Mutations in a nanobody modelled against a Sediminibacterium GLPGLI family protein

The starting design is a 113-residue nanobody that sits against a set of loops on a GLPGLI family protein from an unclassified Sediminibacterium, using both its CDRs and one face of its framework. All structures and outcomes described here are computed, and none comes from a binding experiment.

Target sequence, possibly one domain of the protein: MRLLLTIFFVCIGLSADAQDTLFIKRRIADTPYAFYHAIFIDTSKNSVFRNRITDYQFEKYDSTTYFGGLQCLERPRNIQKLPRLKSLPRNWVPLFQYQGKYYTYHASDWCCIFRFRITDTTTMDHGVEGPEPSWIKQIKDHGKGMFTIERSSLYGGDTVTIHMIDPKRGIAILNFSSSRYTGGHQQLMVDANRAHLFPTIVNYCVTDRMEEVEFDPIDFSKLLKQYSSPRKIHH

Starting nanobody: DVQLQASGGGSVQAGGSLRLSCVASQNISEASYMGWYRQVPGSQRERVALIVKDKIVYAGSVEGRFTISRDNAKNSIYLQMNNLKPEDSAVYYCRARFKGSYWGQGTQVTVSS

Predicted structure:
């Protein structure tokens, strides 16, 4: 009886300490001044790094770029308010594949942190150029987790297509048709409110911008077949 | 906050060359993004050439004819334009991102046949 109780409490105690840093790469420069570069997996529930990549608050310079950009654009007269926005997450961050598993990514350089946001009337593409605004012209719900957003920006009109491939985990494929993305751009993304379901790969260096991680390529056609198409289409 | 001064535009005959310059008020080695864009009045703005970190991307219509570069010592980015065509006529804008994203005022390029 006493031995069984001891084993039971030891097992409970071990489960409480399950956070380890898993290093992918680690480099420390010589000299009295520490240069520290690490690429590691952060599995913590309250990751500071994940909180940074899911933070949609604007700095003053972001507000100037975004709202200044909107002022230079002609606002659409009749924006269809999409009731399906209740079923469509508004805030999106990239999801990456590394050795067969999905991760969010905290880049060493903030220019490489992409965020996508859908408001009632606008979208935000926050990438290497800063927060780029677009006016929403129309949102369509095509059913089966597929949405399209017709919009306009400084670069003209384009379409964002959203394929929800794993609604429980908040995973979708976004396709951006704008010419600013050289031949279009597909991105695996996760609902920012669901990003905590995934570990974060962190590219950490205090003193410098580091070369970013090269992630596994994603076969978007395979993912779409796997999640979105039980019906056969013959031609 | 950050100011970009574009220059080097002008008139040239088809087949000619021009070099555009853009001088920043902030150290361009700290910029995460630098680029050139062009716009014909009444048309949408087009990306021409980009530097993202150390990678360079060109629009297909200018690849092999245009070269983007930077000179950190002169705090400048450049666009060398060779074998110019009438279709290259536009106002050319530089853009750079530090923390915020900034546009230059533009410089006119006119290519006559």
């Amino acid at each position: 009886m006493r031995l069984l109780l001891t084993i039971f409490f030891v097992c409970i105690g071990l489960s409480a300490d399950a956070q380890d840093t898993l290093f992918i790469k680690r480099r420390i420069a010589d000299t009295p001044y520490a240069f520290y570069h690490a690429i590691f997996i952060d599995t913590s529930k309250n990751s500071v790094f994940r909180n940074r990549i899911t933070d949609y608050q604007f700095e003053k310079y972001d507000s100037t770029t975004y709202f200044g950009g909107l002022q230079c654009l002609e606002r659409p007269r009749n924006i269809q308010k999409l009731p399906r926005l209740k079923s469509l997450p508004r805030n999106w961050v990239p999801l990456f594949q590394y050795q067969g598993k999905y991760y969010t990514y905290h880049a060493s350089d903030w220019c490489c942190i992409f965020r996508f946001r859908i408001t009632d009337t606008t979208t935000m593409d926050h990438g290497v150029e800063g927060p780029e605004p677009s006016w929403i012209k129309q949102i369509k719900d095509h059913g089966k987790g597929m949405f399209t957003i017709e919009r306009s920006s400084l670069y003209g009109g384009d379409t964002v297509t959203i394929h929800m491939i794993d609604p429980k985990r908040g995973i979708a494929i976004l396709n951006f048709s704008s010419s600013r993305y050289t031949g279009g751009h597909q991105q695996l993304m996760v609902d920012a409110n669901r990003a905590h379901l995934f570990p974060t790969i962190v590219n950490y260096c205090v003193t410098d911008r580091m070369e970013e991680v090269e992630f596994d390529p994603i076969d978007f056609s395979k993912l779409l077949k796997q999640y979105s198409s039980p019906r056969k289409i013959h031609h | 906050d950050v100011q970009l001064q574009a220059s080097g535009g002008g008139s040239v005959q088809a087949g000619g060359s021009l070099r555009l310059s853009c001088v920043a008020s902030q150290n361009i080695s700290e910029a995460s993004y630098m680029g050139w864009y062009r716009q014909v009045p009444g048309s949408q703005r087009e990306r021409v050439a980009l530097i993202v970190k150390d990678k360079i991307v060109y629009a297909g219509s200018v690849e092999g004819r245009f070269t983007i570069s930077r000179d950190n010592a002169k705090n400048s980015i450049y666009l060398q334009m060779n074998n110019l065509k009438p279709e290259d006529s536009a106002v050319y804008y530089c853009r750079a991102r530090f923390k915020g994203s900034y546009w230059g005022q533009g410089t006119q390029v006119t290519v006559s046949s």

Residues are numbered sequentially along each chain, without an antibody numbering scheme. The target's E129 lies at the center of the modelled interface, forming salt bridges with nanobody R47 and R95 and hydrogen bonds with nanobody Y33 and Y37. CDR1 lies near target C111 and R209, CDR2 reaches target D109 and E212, and the framework rests against target L154 and Y155. Each mutant is compared with the parent sequence, meaning the best design up to that point.

The first mutant combines K to N at position 53 with K to S at position 99, and predicted affinity falls. In the parent, K53 of CDR2 lies against target D109, hydrogen bonds to the M210 backbone and forms a salt bridge with E212, while K99 of CDR3 rests on target Y61. The mutant has no reliable pose, so its contacts are unknown. Both replacements are shorter and uncharged, and either could be responsible.

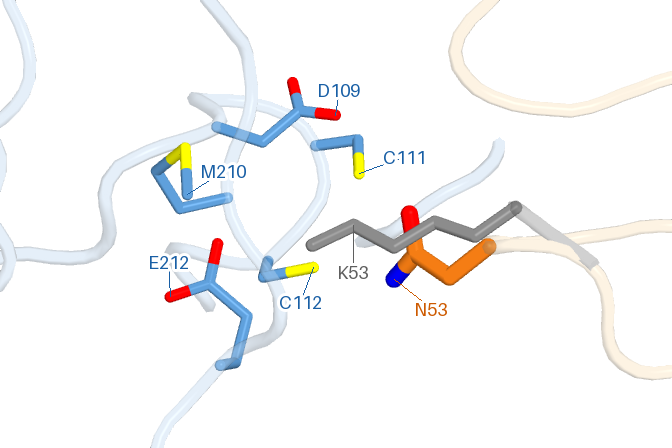
K to N at position 53, overlaid on the parent pose near target D109, M210 and E212, with the old side chain gray, the new one orange and target residues blue. Here and below, any dashes link polar atoms that lie close in one sampled model; the text follows the consensus of the predictions, so the two can differ.

Mutating R to P at position 95 is expected to hurt. This CDR3 arginine pairs with target E129 and E132 and hydrogen bonds to Y155. Proline offers neither charge nor a hydrogen bond donor and also constrains the backbone, which may explain why the mutant cannot be placed with confidence.

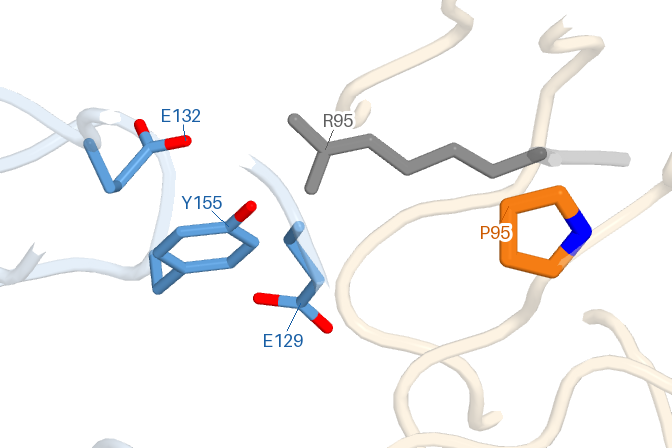
R to P at position 95, with target E129, E132 and Y155.

With R to N at position 95 and K to I at position 99, predicted affinity drops. Asparagine is polar, but it is neutral and probably too short to span the target glutamates as arginine does. No dependable pose shows whether isoleucine still meets target Y61, and the two effects cannot be separated.

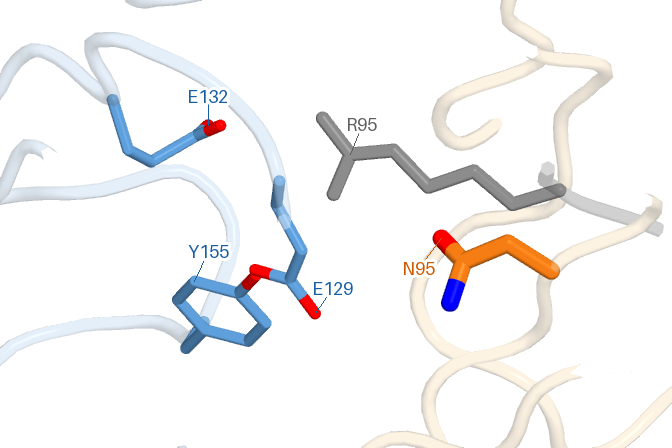
R to N at position 95, with target E129, E132 and Y155.

The pairing of R to W at position 97 with K to I at position 99 is expected to weaken binding. R97 of CDR3 lies along target W110, V128, E129 and G130, hydrogen bonding to H126 and to the backbone of G127 and V128. A rigid indole is unlikely to reproduce that pattern, although the binding mode is unresolved and the isoleucine may contribute.

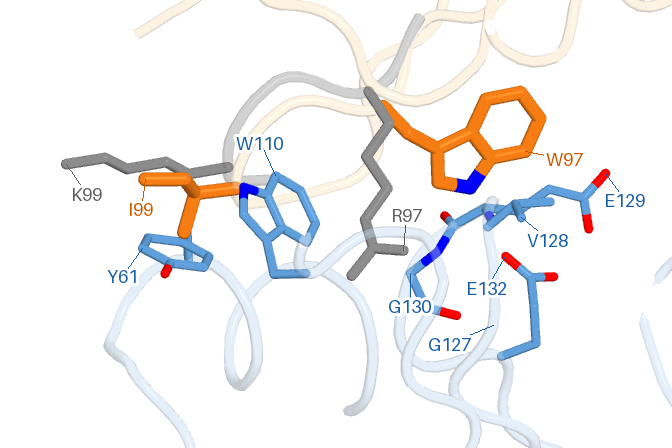
R to W at position 97 and K to I at position 99, overlaid near target Y61, W110 and G127 to G130.

Changing Y to V at position 33 lowers predicted affinity. The CDR1 tyrosine covers target V128 and E129 and hydrogen bonds to the latter. The valine mutant finds no convincing placement, possibly because a short, branched side chain cannot reach across this surface.

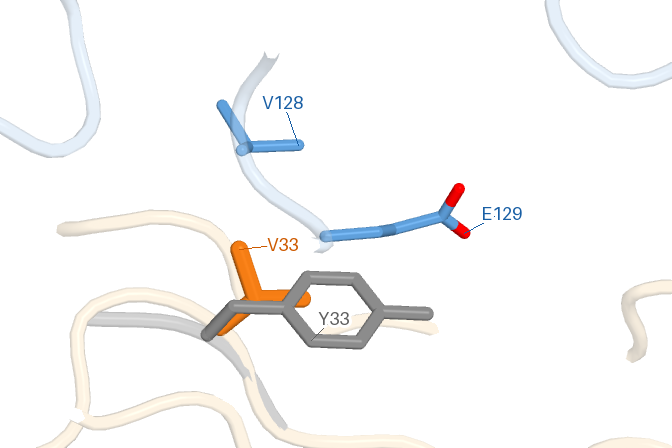
Y to V at position 33, overlaid near target V128 and E129.

Together, K to F at position 53 and F to L at position 98 are expected to hurt. Phenylalanine at 53 removes the positive charge beside target D109 and E212, whereas the original F98 of CDR3 only grazes target W110. The lost lysine is a plausible cause, but neither mutation is isolated and the pose is uncertain.

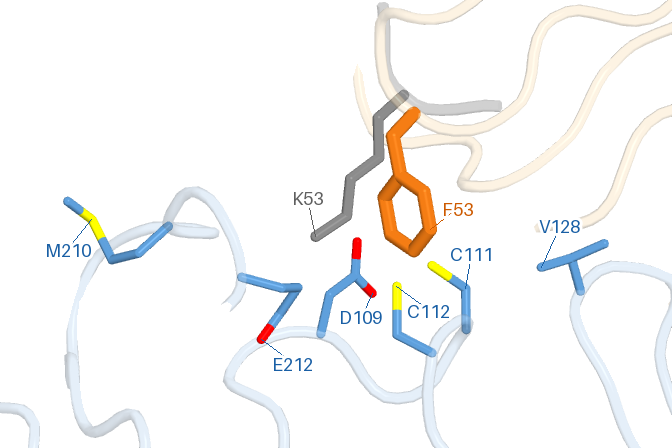
K to F at position 53, overlaid near target D109, M210 and E212.

Predicted affinity declines with S to D at position 32. The CDR1 serine sits against target C111, and the mutant yields no trustworthy arrangement. Aspartate adds bulk, which may crowd the site, and a negative charge that could be unwelcome near target D109.

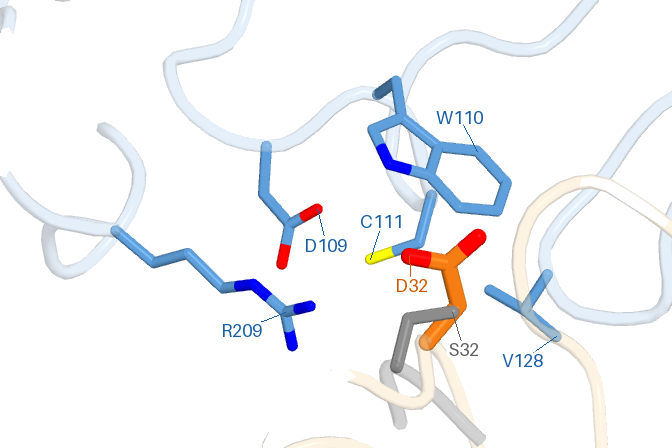
S to D at position 32, overlaid near target D109, W110, C111 and R209.

The mutation F to Y at position 98 is expected to hurt. It adds only a hydroxyl to a ring that makes glancing contact with target W110, yet no clear pose emerges. The contacts do not explain this result.

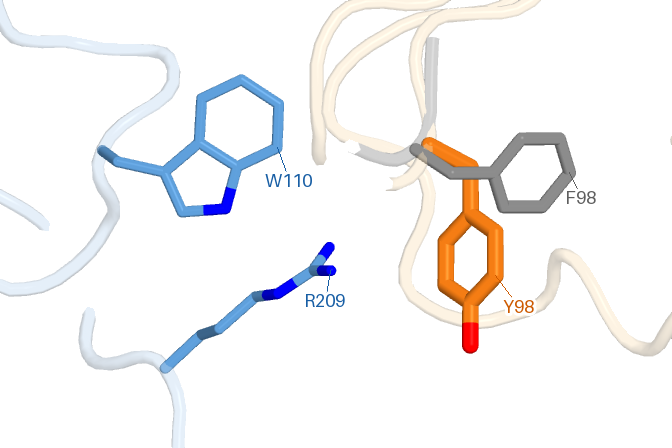
F to Y at position 98, overlaid near target W110 and R209.

For E to G at position 30, predicted affinity falls. This CDR1 residue makes a backbone hydrogen bond with target R209, which glycine could in principle keep. The mutant's placement is unsettled, so a looser loop or lost attraction to the arginine remain conjectures.

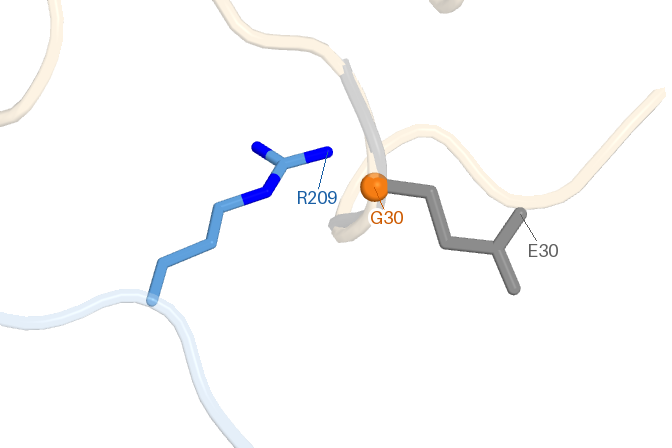
E to G at position 30, overlaid near target R209.

Combining S to W at position 32 with R to K at position 95 reduces predicted affinity. Tryptophan puts a large ring where serine meets target C111. Lysine retains the charge facing target E129 and E132 but lacks the broad hydrogen bonding group of arginine. With no secure pose, either change could account for the loss.

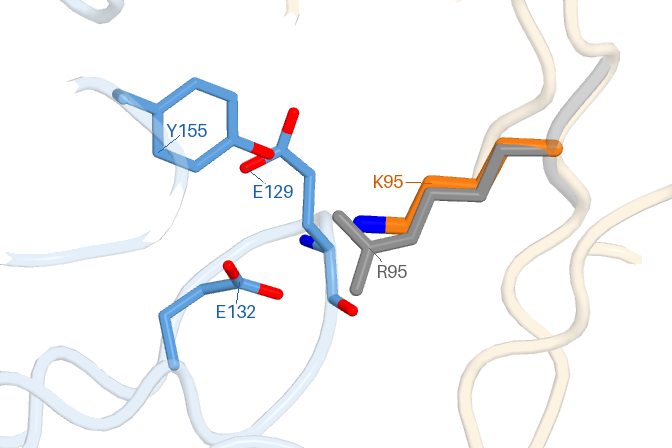
R to K at position 95, overlaid near target E129, E132 and Y155.

With S to Q at position 29 and Y to M at position 33, predicted affinity rises sharply. In CDR1, S29 only brushes target R209, and Q29 makes no lasting contact. M33 stays against target E129 but gives up the tyrosine's hydrogen bond and its contact with V128. Elsewhere, nanobody Y37 and R47 now press against E129, and nanobody R45 gains a backbone-to-backbone hydrogen bond with target L154. A flexible methionine may let the framework settle closer while keeping a reach that valine lacks, though the gain belongs to the pair. Both mutations enter the parent sequence.

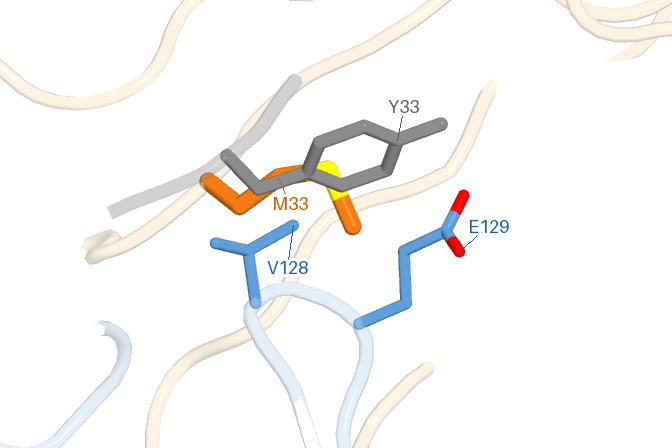
Y to M at position 33, with target V128 and E129.

On this parent, G to N at position 100 is expected to hurt severely. The CDR3 glycine lightly touches Y61 and T65 in a helical part of the target, and the mutant has no well-defined pose. There may be no room for a side chain, or the loop may need a backbone shape that favors glycine.

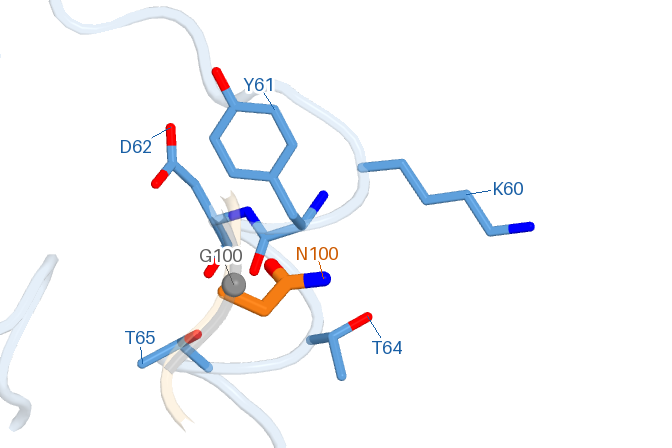
G to N at position 100, overlaid near target Y61, D62 and T65.

Predicted affinity falls steeply with R to Q at position 97 and G to N at position 100. Glutamine is shorter than the arginine that hydrogen bonds to the target backbone at G127 and V128, and it is uncharged. The mutant cannot be positioned reliably. Because N100 alone already gives a large predicted loss, the effect of Q97 is unclear.

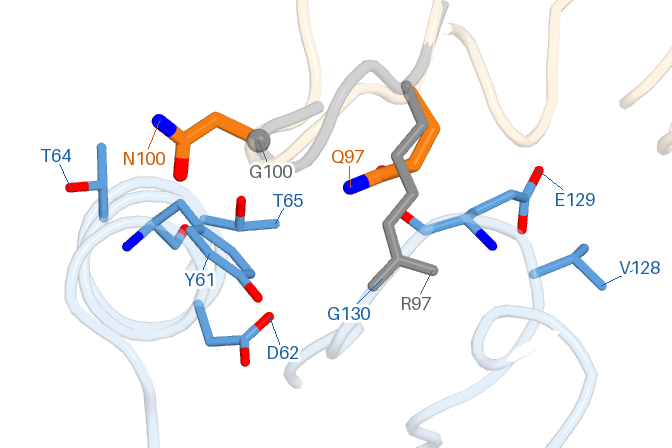
R to Q at position 97 and G to N at position 100, overlaid near target Y61, T65 and V128 to G130.

Mutating S to G at position 32 is expected to help. The serine's packing against target C111 gives way to light contact with W110, C111 and R209. Alongside the aspartate and tryptophan mutants, this suggests that space here is tight, although added loop flexibility could also matter. The glycine is kept.

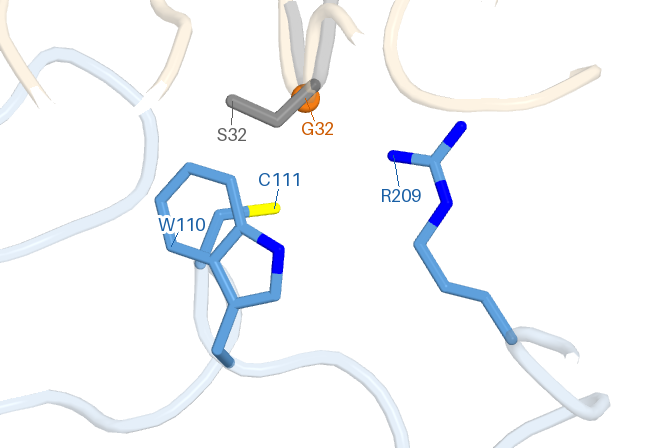
S to G at position 32, with target W110, C111 and R209.

The best design overall carries Q29, G32 and M33, all in CDR1. Its predicted affinity is far above that of the starting design, and its interface is modelled with moderate confidence.

Final nanobody: DVQLQASGGGSVQAGGSLRLSCVASQNIQEAGMMGWYRQVPGSQRERVALIVKDKIVYAGSVEGRFTISRDNAKNSIYLQMNNLKPEDSAVYYCRARFKGSYWGQGTQVTVSS

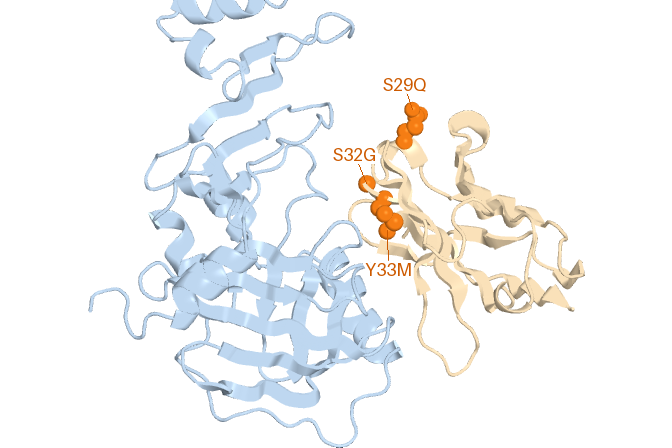
The final complex, with the target pale blue, the nanobody pale orange and side chains that differ from the start shown as orange spheres.

Against this target, the predictions favor long, positively charged side chains around the acidic loop. Nanobody R47 and R95 pair with target E129, R95 also reaches E132, and R97 hydrogen bonds to the backbone at G127 and V128. Nanobody Y37, Q44, R45 and W103 cover the target's L154 and Y155 patch, though they were never varied. Lysines at 53 and 99 appear worth retaining, but both were changed only in pairs, and in the final model K53 bonds to the target backbone at R209 and M210 with no E212 salt bridge.

The predictions also favor glycine at nanobody positions 32 and 100, and methionine at 33 together with glutamine at 29. They argue against replacing R95 or R97, adding bulk or negative charge at 32, and placing valine at 33, glycine at 30, tyrosine at 98 or asparagine at 100.